Antibody substitutions against a DUF493 family protein

The target, a DUF493 family protein from a Flavobacteriales bacterium: MRIFAADMDDEKREDLRQKLEAFHTWPSVYIYKFIFPTDIDKLAELKERFPEDVEYSLKSSSTGKYTSVTIKEMVLSADVIFQRYEDVSEIEGIISL

The starting antibody Fv, with VH and VL each numbered sequentially: VH: EVKLHQSGAELVNPGASVKISCKAPGYTSTEELTEWVKQRPGHGLEWIGEIVPFADWENYNEKFKDKATFTADTSSNTAYMQLSSLTSDDSAVYYCAKGYFAYWGQGTTVTVSS VL: DIELTQSPSSMYASLGERVTITCKASQDVYHQVNWFQQKPGKSPKTLIYHGLLLEDGVPSRFSGSGSGQDYSLIISSLEFEDMGIYYCLQSYDDEWTFGGGTKLELK

Computed backbone of the complex, before any changes:
């Protein structure tokens, strides 16, 4: 999601955190969507950043060169969501939707 | 203010094809999702699908899978939608949007003659 | 397909009135609901994305609420410029669908 930009300053991050906390009643299901070059190692790197029990749904691009993954996670707070995006941002070539 | 510029109105015969362009000034399409939307009078808005050119990602609403084809030209920051085998049901205003609907084109009216 | 049912299909409201427009999904959509305004002869304009995130330049009188299947767009104090048609869109699955729209007219 574009709203979790890697260079978000602390003030913008805290504002977003407060909005997420106000909008959600925890625990809540959160939906992540990522696109990455089709690569089993890349998928494995991404899965390492999430609990083993989350749901994954995969879809291939029209040529098969890219894979999208939708991740459905039961999260306990907005901080978990921020942590997931930070962890995934460490993986080169992953695009957050 | 950023606005998308779409190609002009089209009057076409049944069975023909049209190609609608969507250009973002000072903006590269390699980094952003482009959405395409149809609006017929009295039918509201319909989502046609989306393209992420740098990811070779295209996702079509099943209703439009055999009607619409998305392409992009990254050198000119232009996205395209081709509509094929046109019928009267394809007469509509077509919009593009970018930045997860943050920016919309002005719309392109397609009229399929009867 | 996830169906969205907007209510009401049209309404009249007075200046300064609190207006609520609803969007009911046929299944849970996990806050993946967006709201748009379309004035006559104009392109749609995004008001809210993902249930809560006000687009830059949208007046603070607009807000979103809801969860699960039930979502609302709220205008806290109606202004003349708010007349138009409002649409919701679910972006949860791979085939996004719009609601049928709500026409808002001044009483």
């Amino acid at each position: 999601m574009r709203i979790f930009a890697a260079d978000m300053d602390d003030e913008k991050r805290e504002d977003l955190r407060q909005k997420l906390e106000a909008f959600h009643t925890w625990p809540s299901v959160y939906i992540y969507k990522f696109i990455f070059p089709t690569d089993i190692d890349k998928l494995a790197e991404l899965k390492e950043r999430f609990p083993e029990d989350v749901e994954y749904s995969l879809k291939s691009s029209s040529t098969g060169k890219y894979t999208s993954v939708t991740i459905k996670e039961m999260v306990l707070s907005a901080d978990v969501i921020f942590q997931r995006y930070e962890d995934v941002s460490e993986i080169e070539g992953i695009i957050s939707l | 203010e950023v606005k998308l510029h779409q190609s002009g109105a089209e009057l076409v015969n049944p069975g023909a094809s049209v190609k609608i362009s969507c250009k973002a000034p000072g903006y590269t399409s390699t980094e952003e999702l482009t959405e395409w939307v149809k609006q017929r009078p009295g039918h509201g808005l319909e989502w046609i699908g989306e393209i992420v050119p740098f990811a070779d990602w295209e996702n079509y609403n099943e209703k439009f899978k055999d009607k619409a084809t998305f392409t992009a030209d990254t050198s000119s920051n232009t996205a395209y939608m081709q509509l094929s085998s046109l019928t009267s049901d394809d007469s509509a205003v077509y919009y593009c949007a970018k930045g997860y609907f943050a920016y919309w084109g002005q719309g392109t009216t397609v009229t399929v003659s009867s | 397909d996830i169906e969205l049912t907007q209510s009401p299909s049209s309404m009249y409201a007075s200046l300064g009135e609190r207006v609520t427009i609803t969007c009911k999904a046929s299944q849970d959509v996990y806050h993946q609901v967006n709201w748009f305004q379309q004035k006559p002869g104009k392109s749609p304009k995004t008001l809210i994305y993902h249930g809560l995130l006000l687009e830059d330049g949208v007046p603070s009188r607009f807000s979103g609420s809801g969860s699960g299947q039930d979502y609302s767009l709220i205008i806290s104090s109606l202004e003349f410029e708010d007349m138009g048609i409002y649409y919701c869109l679910q972006s949860y699955d791979d085939e996004w669908t719009f609601g049928g729209g709500t026409k808002l007219e001044l009483k």

All structures and outcomes here are computed predictions, not experimental measurements.

Trial 1. VH A55 in CDR-H2 touches target Y66, and VL L52 in CDR-L2 touches target F23. What do VH A55I and VL L52A do together? Prediction: The pair is very helpful and becomes the incumbent, the best design so far. Isoleucine keeps Y66 and reaches target I95, while alanine still meets F23. VH L33 and Y100 gain target L97 and M1 respectively, and VL H50 hydrogen-bonds to target H24, although some other contacts lapse. Better nonpolar coverage may explain the gain, but neither substitution can claim it alone.

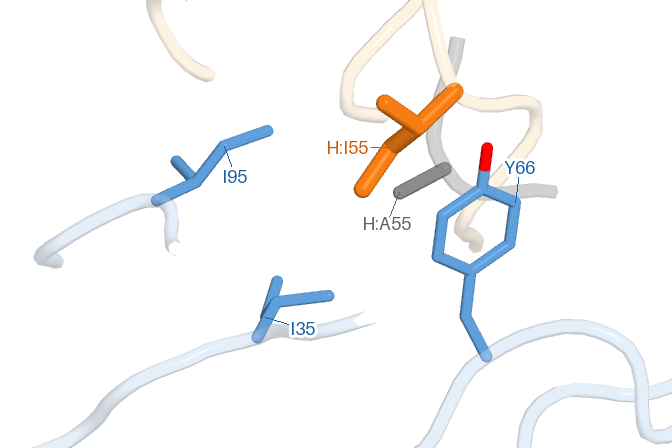
VH A55I with target I35, Y66 and I95; in the close-ups, old side chains are gray, new ones orange and target residues blue. Throughout, dashed lines are the polar contacts of just the one model drawn; the description keeps to bonds found in a majority of the models.

Trial 2. VH T30 makes no lasting target contact, while VL A52 rests against F23 in the target's helix. How does VH T30S with VL A52M compare? Prediction: The change is harmless but no improvement, so the incumbent stays. Serine remains out of contact, and methionine adds target K19 and L20. Extra contact at this position apparently need not bring a benefit.

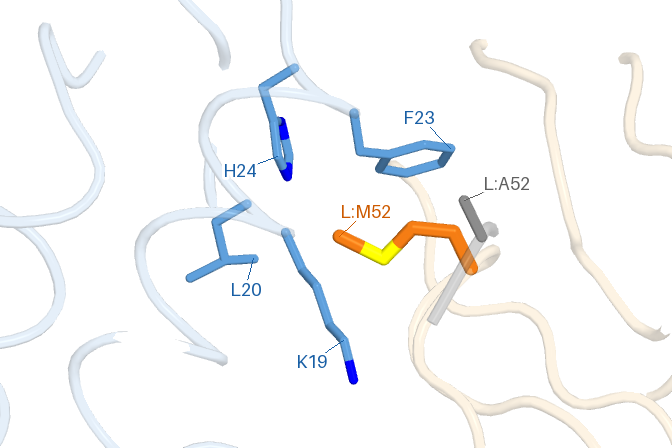
VL A52M with target K19, L20, F23 and H24.

Trial 3. The framework residue VL Y49 touches target M1, and VL L53 lies against target L16, K19 and L20. What follows from VL Y49R/L53Y? Prediction: These substitutions are harmful and are dropped. Both new residues reach target I3, but position 53 loses L20, and VL H50 loses target Y30 and trades its H24 hydrogen bond for one to the M1 backbone. The larger residues may displace H50, which sits between them in the loop.

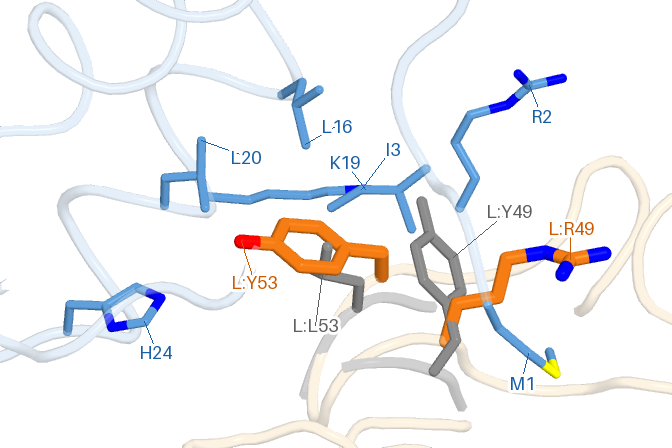
VL Y49R/L53Y with target M1, I3, L16, K19 and L20.

Trial 4. VH L33 in CDR-H1 contacts L97, the target's C-terminal residue. What is the effect of VH L33G? Prediction: Glycine is harmful here, and leucine stays. The L97 contact disappears, as does the hydrogen bond from VL H50 to target H24; two contacts from the starting design return without compensating. With no side chain, glycine probably leaves a nonpolar surface uncovered.

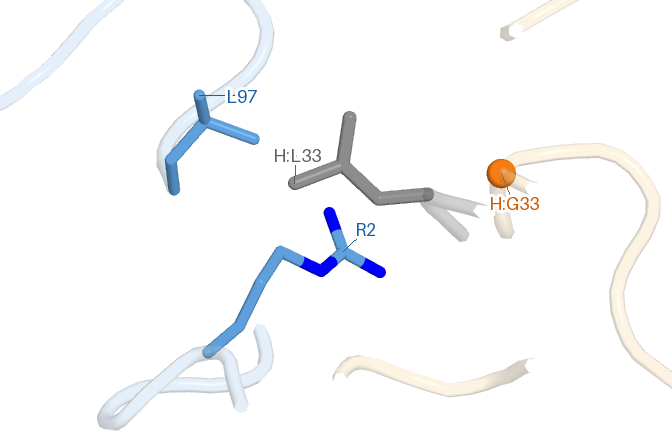
VH L33G with target R2 and L97.

Trial 5. VL L53 meets the target helix at L16, K19 and L20. How does VL L53D fare? Prediction: It is severely harmful and is discarded. The complex can no longer be modelled with confidence, so there are no new contacts to interpret. Aspartate could in principle pair with K19, but placing a charge against two leucines likely costs much more.

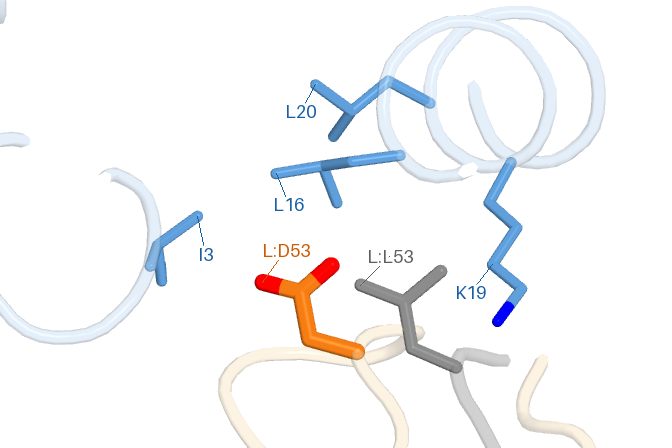
VL L53D with target I3, L16, K19 and L20.

Trial 6. VH N59 hydrogen-bonds to target K59, and VL E55 grazes target M1. What happens with VH N59L and VL E55I? Prediction: The combination is very harmful, and the incumbent stands. No reliable binding arrangement emerges. Leucine cannot accept a hydrogen bond from lysine, which is one plausible cause, but removing the glutamate could matter too.

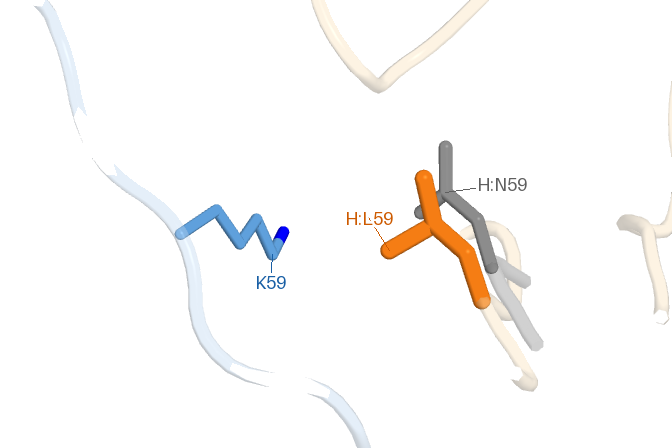
VH N59L with target K59.

Trial 7. VH W57 spans target I35, S61 and S68, while VL H31 in CDR-L1 meets target F23 and H24. What comes of VH W57V with VL H31G? Prediction: The pair proves harmful and is set aside. Valine touches target I35 and Y66, and glycine only brushes F23. VL Q32 gains contacts with target I31, but VL H50 loses target H24 and Y30. Removing two rings probably sacrifices too much contact area.

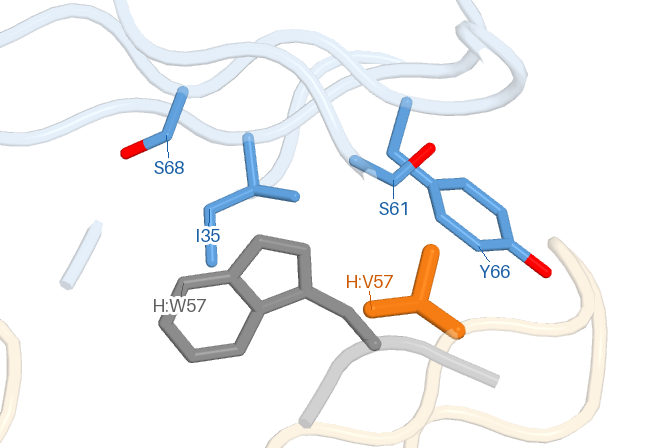
VH W57V with target I35, S61, Y66 and S68.

Trial 8. VH I55 touches target Y66 and I95, VH D56 skims target T63, and VH N59 bonds to target K59. VL H50 contacts target I3, F23 and Y30 and hydrogen-bonds to H24. How do VH I55S/D56N/N59K and VL H50F compare? Prediction: The set is harmful, so none is kept. Serine retains Y66, adding a backbone hydrogen bond, but loses I95. VH N56 and K59 find no stable partners, and the new lysine may repel the target's. Phenylalanine fits against the target but cannot hydrogen-bond to H24. Any of these losses could contribute.

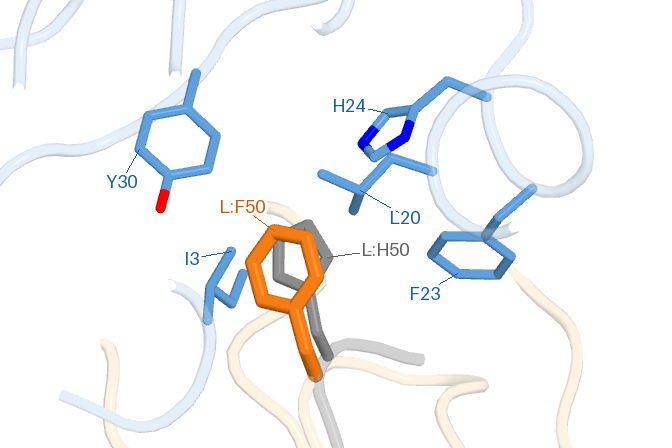
VL H50F with target I3, L20, F23, H24 and Y30.

Trial 9. VL H50 sits among target I3, F23, H24 and Y30, whereas VL W96 in CDR-L3 has no persistent target contact. What does VL H50V/W96G do? Prediction: The result is harmful, leaving the incumbent in place. Valine reaches only target M1, and glycine makes no stable contact. Histidine's combination of a ring and hydrogen bonding probably suits this site, though losing tryptophan could also disturb the junction of VH and VL.

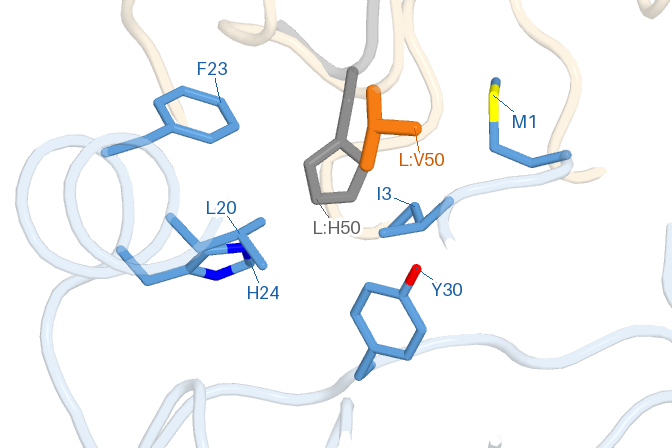
VL H50V with target M1, I3, F23, H24 and Y30.

Trial 10. VH V52 lightly touches target I35 and I95, and VH W57 covers I35, S61 and S68. VL H31 meets target F23 and H24, and VL W96 lacks a regular partner. What about VH V52I/W57V with VL H31G/W96Q? Prediction: Together they are harmful and are not retained. Isoleucine and glycine make only glancing contacts, glutamine makes no lasting one, and valine moves to target Y66. VL H50 again loses target H24 and Y30. The ring removals shared with trial 7 are a likely cause.

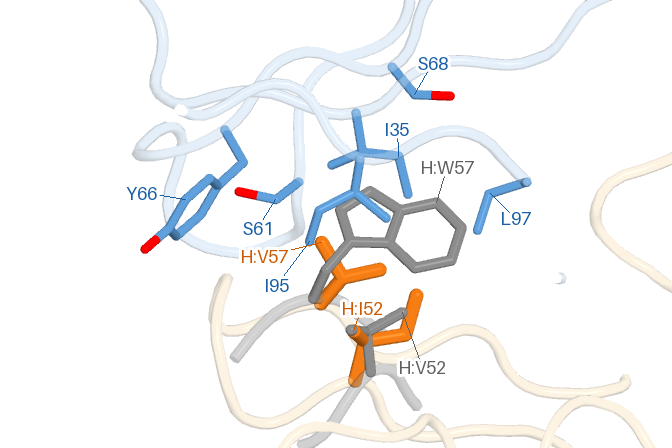
VH V52I/W57V with target I35, S61, Y66, S68, I95 and L97.

Trial 11. VL Y30 lies against target V29, I31 and K72, and also hydrogen-bonds to K72. How does VL Y30H perform? Prediction: It is harmless, about level with the incumbent, which keeps its place. Histidine retains only V29, while VL Y49 picks up target R2. The lost contacts appear less important than their description suggests.

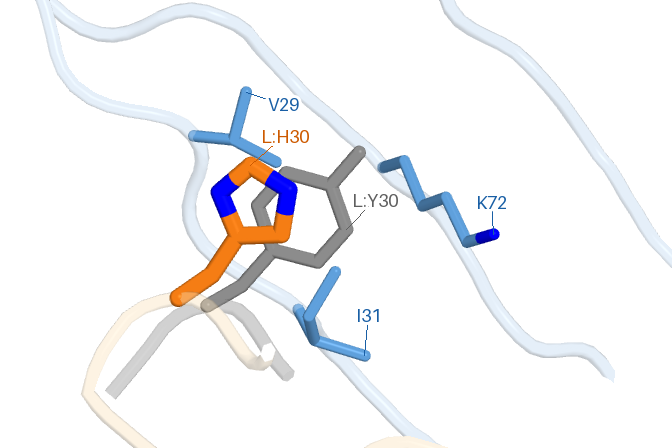
VL Y30H with target V29, I31 and K72.

Trial 12. VL H31 contacts target F23 and H24, where the helix gives way to a loop. What does VL H31Y change? Prediction: This substitution is helpful and enters the incumbent. Tyrosine keeps both contacts and adds a hydrogen bond to the backbone of target T25, although VL Y30 no longer leans on target K72. The longer aromatic side chain probably reaches a polar partner that histidine cannot.

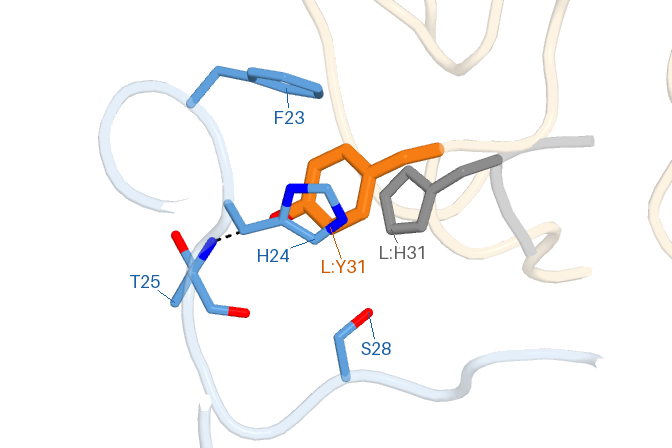
VL H31Y with target F23, H24, T25 and S28.

Trial 13. In this incumbent, VH V52 brushes target I35 and L97, while VH W57 touches target K33, I35, S61, S68 and L97 and hydrogen-bonds to S68. What is the outcome of VH V52I/W57V? Prediction: The pair is harmful and is rejected. Isoleucine fits more closely against I35 and L97, but valine keeps only S61. VH D56 loses target T63, and the salt bridge to target K33 passes from VL D94 to VH E50. A slightly larger neighbor seemingly cannot replace tryptophan's broad face.

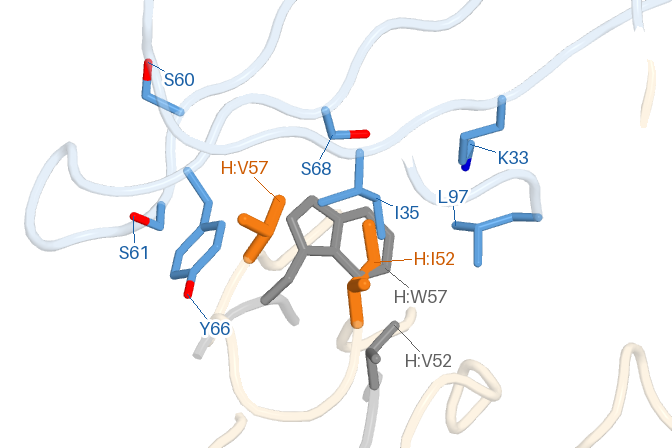
VH V52I/W57V with target K33, I35, S61, S68 and L97.

Trial 14. VH E31 has no consistent target contact, and VH L33 touches target L97. VL Q32 skims target V29, Y30 and I31, and VL Y92 rests on target I31. How do VH E31K/L33P and VL Q32N/Y92L fare? Prediction: The set is helpful, and all four carry forward. Proline keeps L97 and leucine keeps I31; lysine grazes target I95 and L97, and asparagine grazes I31. VH I55 gains target I35 and I95, and VL Y30 regains target K72, while VH D56 loses target T63. Lysine might favor the target's terminal carboxylate, and proline might stiffen CDR-H1, but no single contribution is isolated.

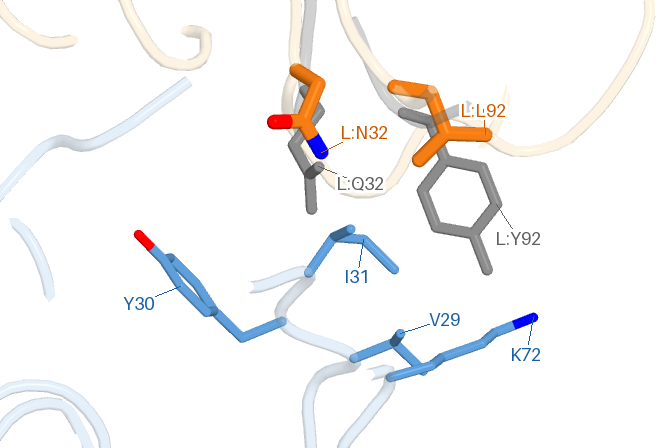
VL Q32N/Y92L with target V29, Y30, I31 and K72.

Trial 15. VH F101 in CDR-H3 contacts target M1, which VL S91 just brushes. What results from VH F101Y with VL S91D? Prediction: The outcome is harmful, so the incumbent holds. Neither new residue stays in contact with the target. VL W96 also loses M1, and VL Y30 and H50 lose target K72 and Y30 respectively. Added polarity may spoil the nonpolar setting around the methionine.

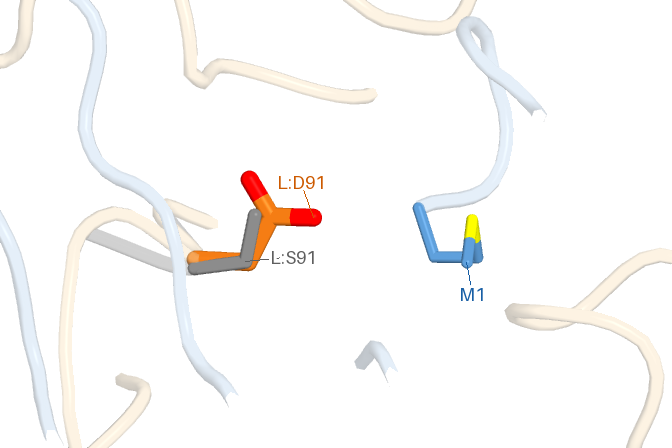
VL S91D with target M1.

Trial 16. VH W57 covers target I35, S61 and S68, and VL Y31 engages target F23, H24 and T25. VL V33 has no regular target contact, and VL S91 grazes target M1. What do VH W57V and VL Y31N/V33L/S91T do? Prediction: They are strongly harmful and are abandoned. The antibody shifts on the target, leaving valine against Y66, asparagine against F23 alone, threonine brushing K33 and leucine without a partner. VL E55 gains a salt bridge to target R2, but VH P33, VH F101 and VL Y49 lose their contacts. Shrinking two aromatic residues probably loosens the fit, though the other substitutions may contribute.

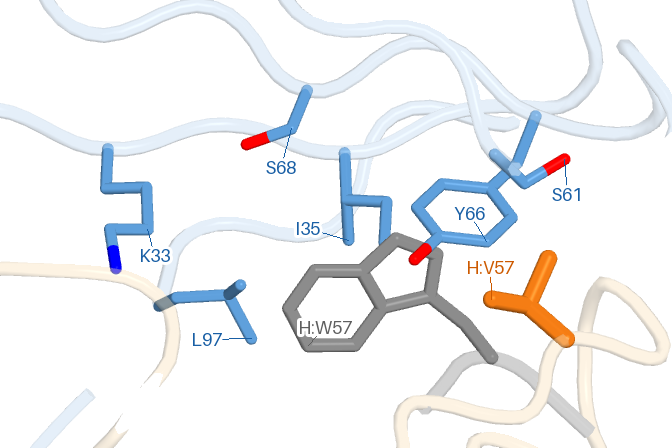
VH W57V with target K33, I35, S61, Y66 and S68.

Trial 17. VL S91 makes only light contact with target M1. What does VL S91D do by itself? Prediction: Alone it is harmful, and serine stays. Aspartate still grazes M1, but VH Y100 and F101 both lose that residue, despite small gains elsewhere. A charge beside this nonpolar cluster likely disrupts it. This could account for trial 15, leaving the effect of VH F101Y unresolved.

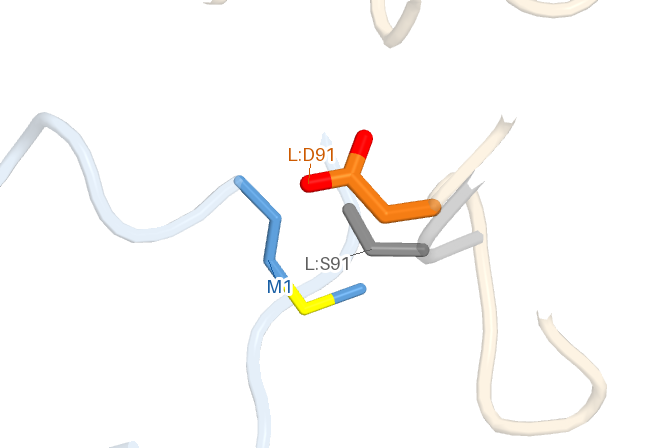
VL S91D with target M1.

The best design overall comes from trial 14 and is predicted to bind far better than the start. It carries VH E31K/L33P/A55I and VL H31Y/Q32N/L52A/Y92L, and its interface is modelled with confidence.

Its sequence: VH: EVKLHQSGAELVNPGASVKISCKAPGYTSTKEPTEWVKQRPGHGLEWIGEIVPFIDWENYNEKFKDKATFTADTSSNTAYMQLSSLTSDDSAVYYCAKGYFAYWGQGTTVTVSS VL: DIELTQSPSSMYASLGERVTITCKASQDVYYNVNWFQQKPGKSPKTLIYHGALLEDGVPSRFSGSGSGQDYSLIISSLEFEDMGIYYCLQSLDDEWTFGGGTKLELK

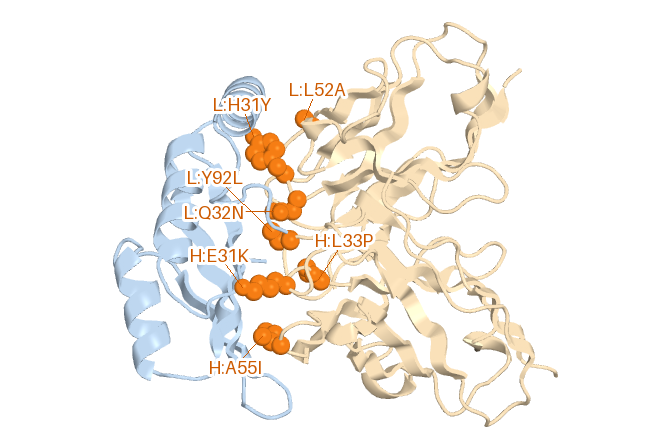
The final complex, with the target pale blue, the binder pale orange and side chains that differ from the start as orange spheres.

What does this target want from a binder? Along its helix and the following loop, the predictions favor leucine at VL 53 against L16 and K19, tyrosine at VL 31 reaching the T25 backbone, and a ring that can hydrogen-bond to H24, as histidine does at VL 50. Across its strands and C-terminus, they favor tryptophan at VH 57, isoleucine at VH 55 against I35, Y66 and I95, and proline or leucine at VH 33 against L97. Aromatic residues at VH 100, VH 101 and VL 96 surround target M1, while VH N59 and VL D94 supply polar partners for target K59 and K33. VL 30 and VL 52 appear more tolerant.

The clearest things to avoid, each predicted to be harmful alone, are aspartate at VL 53 or VL 91 and glycine at VH 33. The predictions also disfavor shrinking VH W57 or the ring at VL 31, and replacing VL H50 or VH N59, although that evidence comes only from combined substitutions.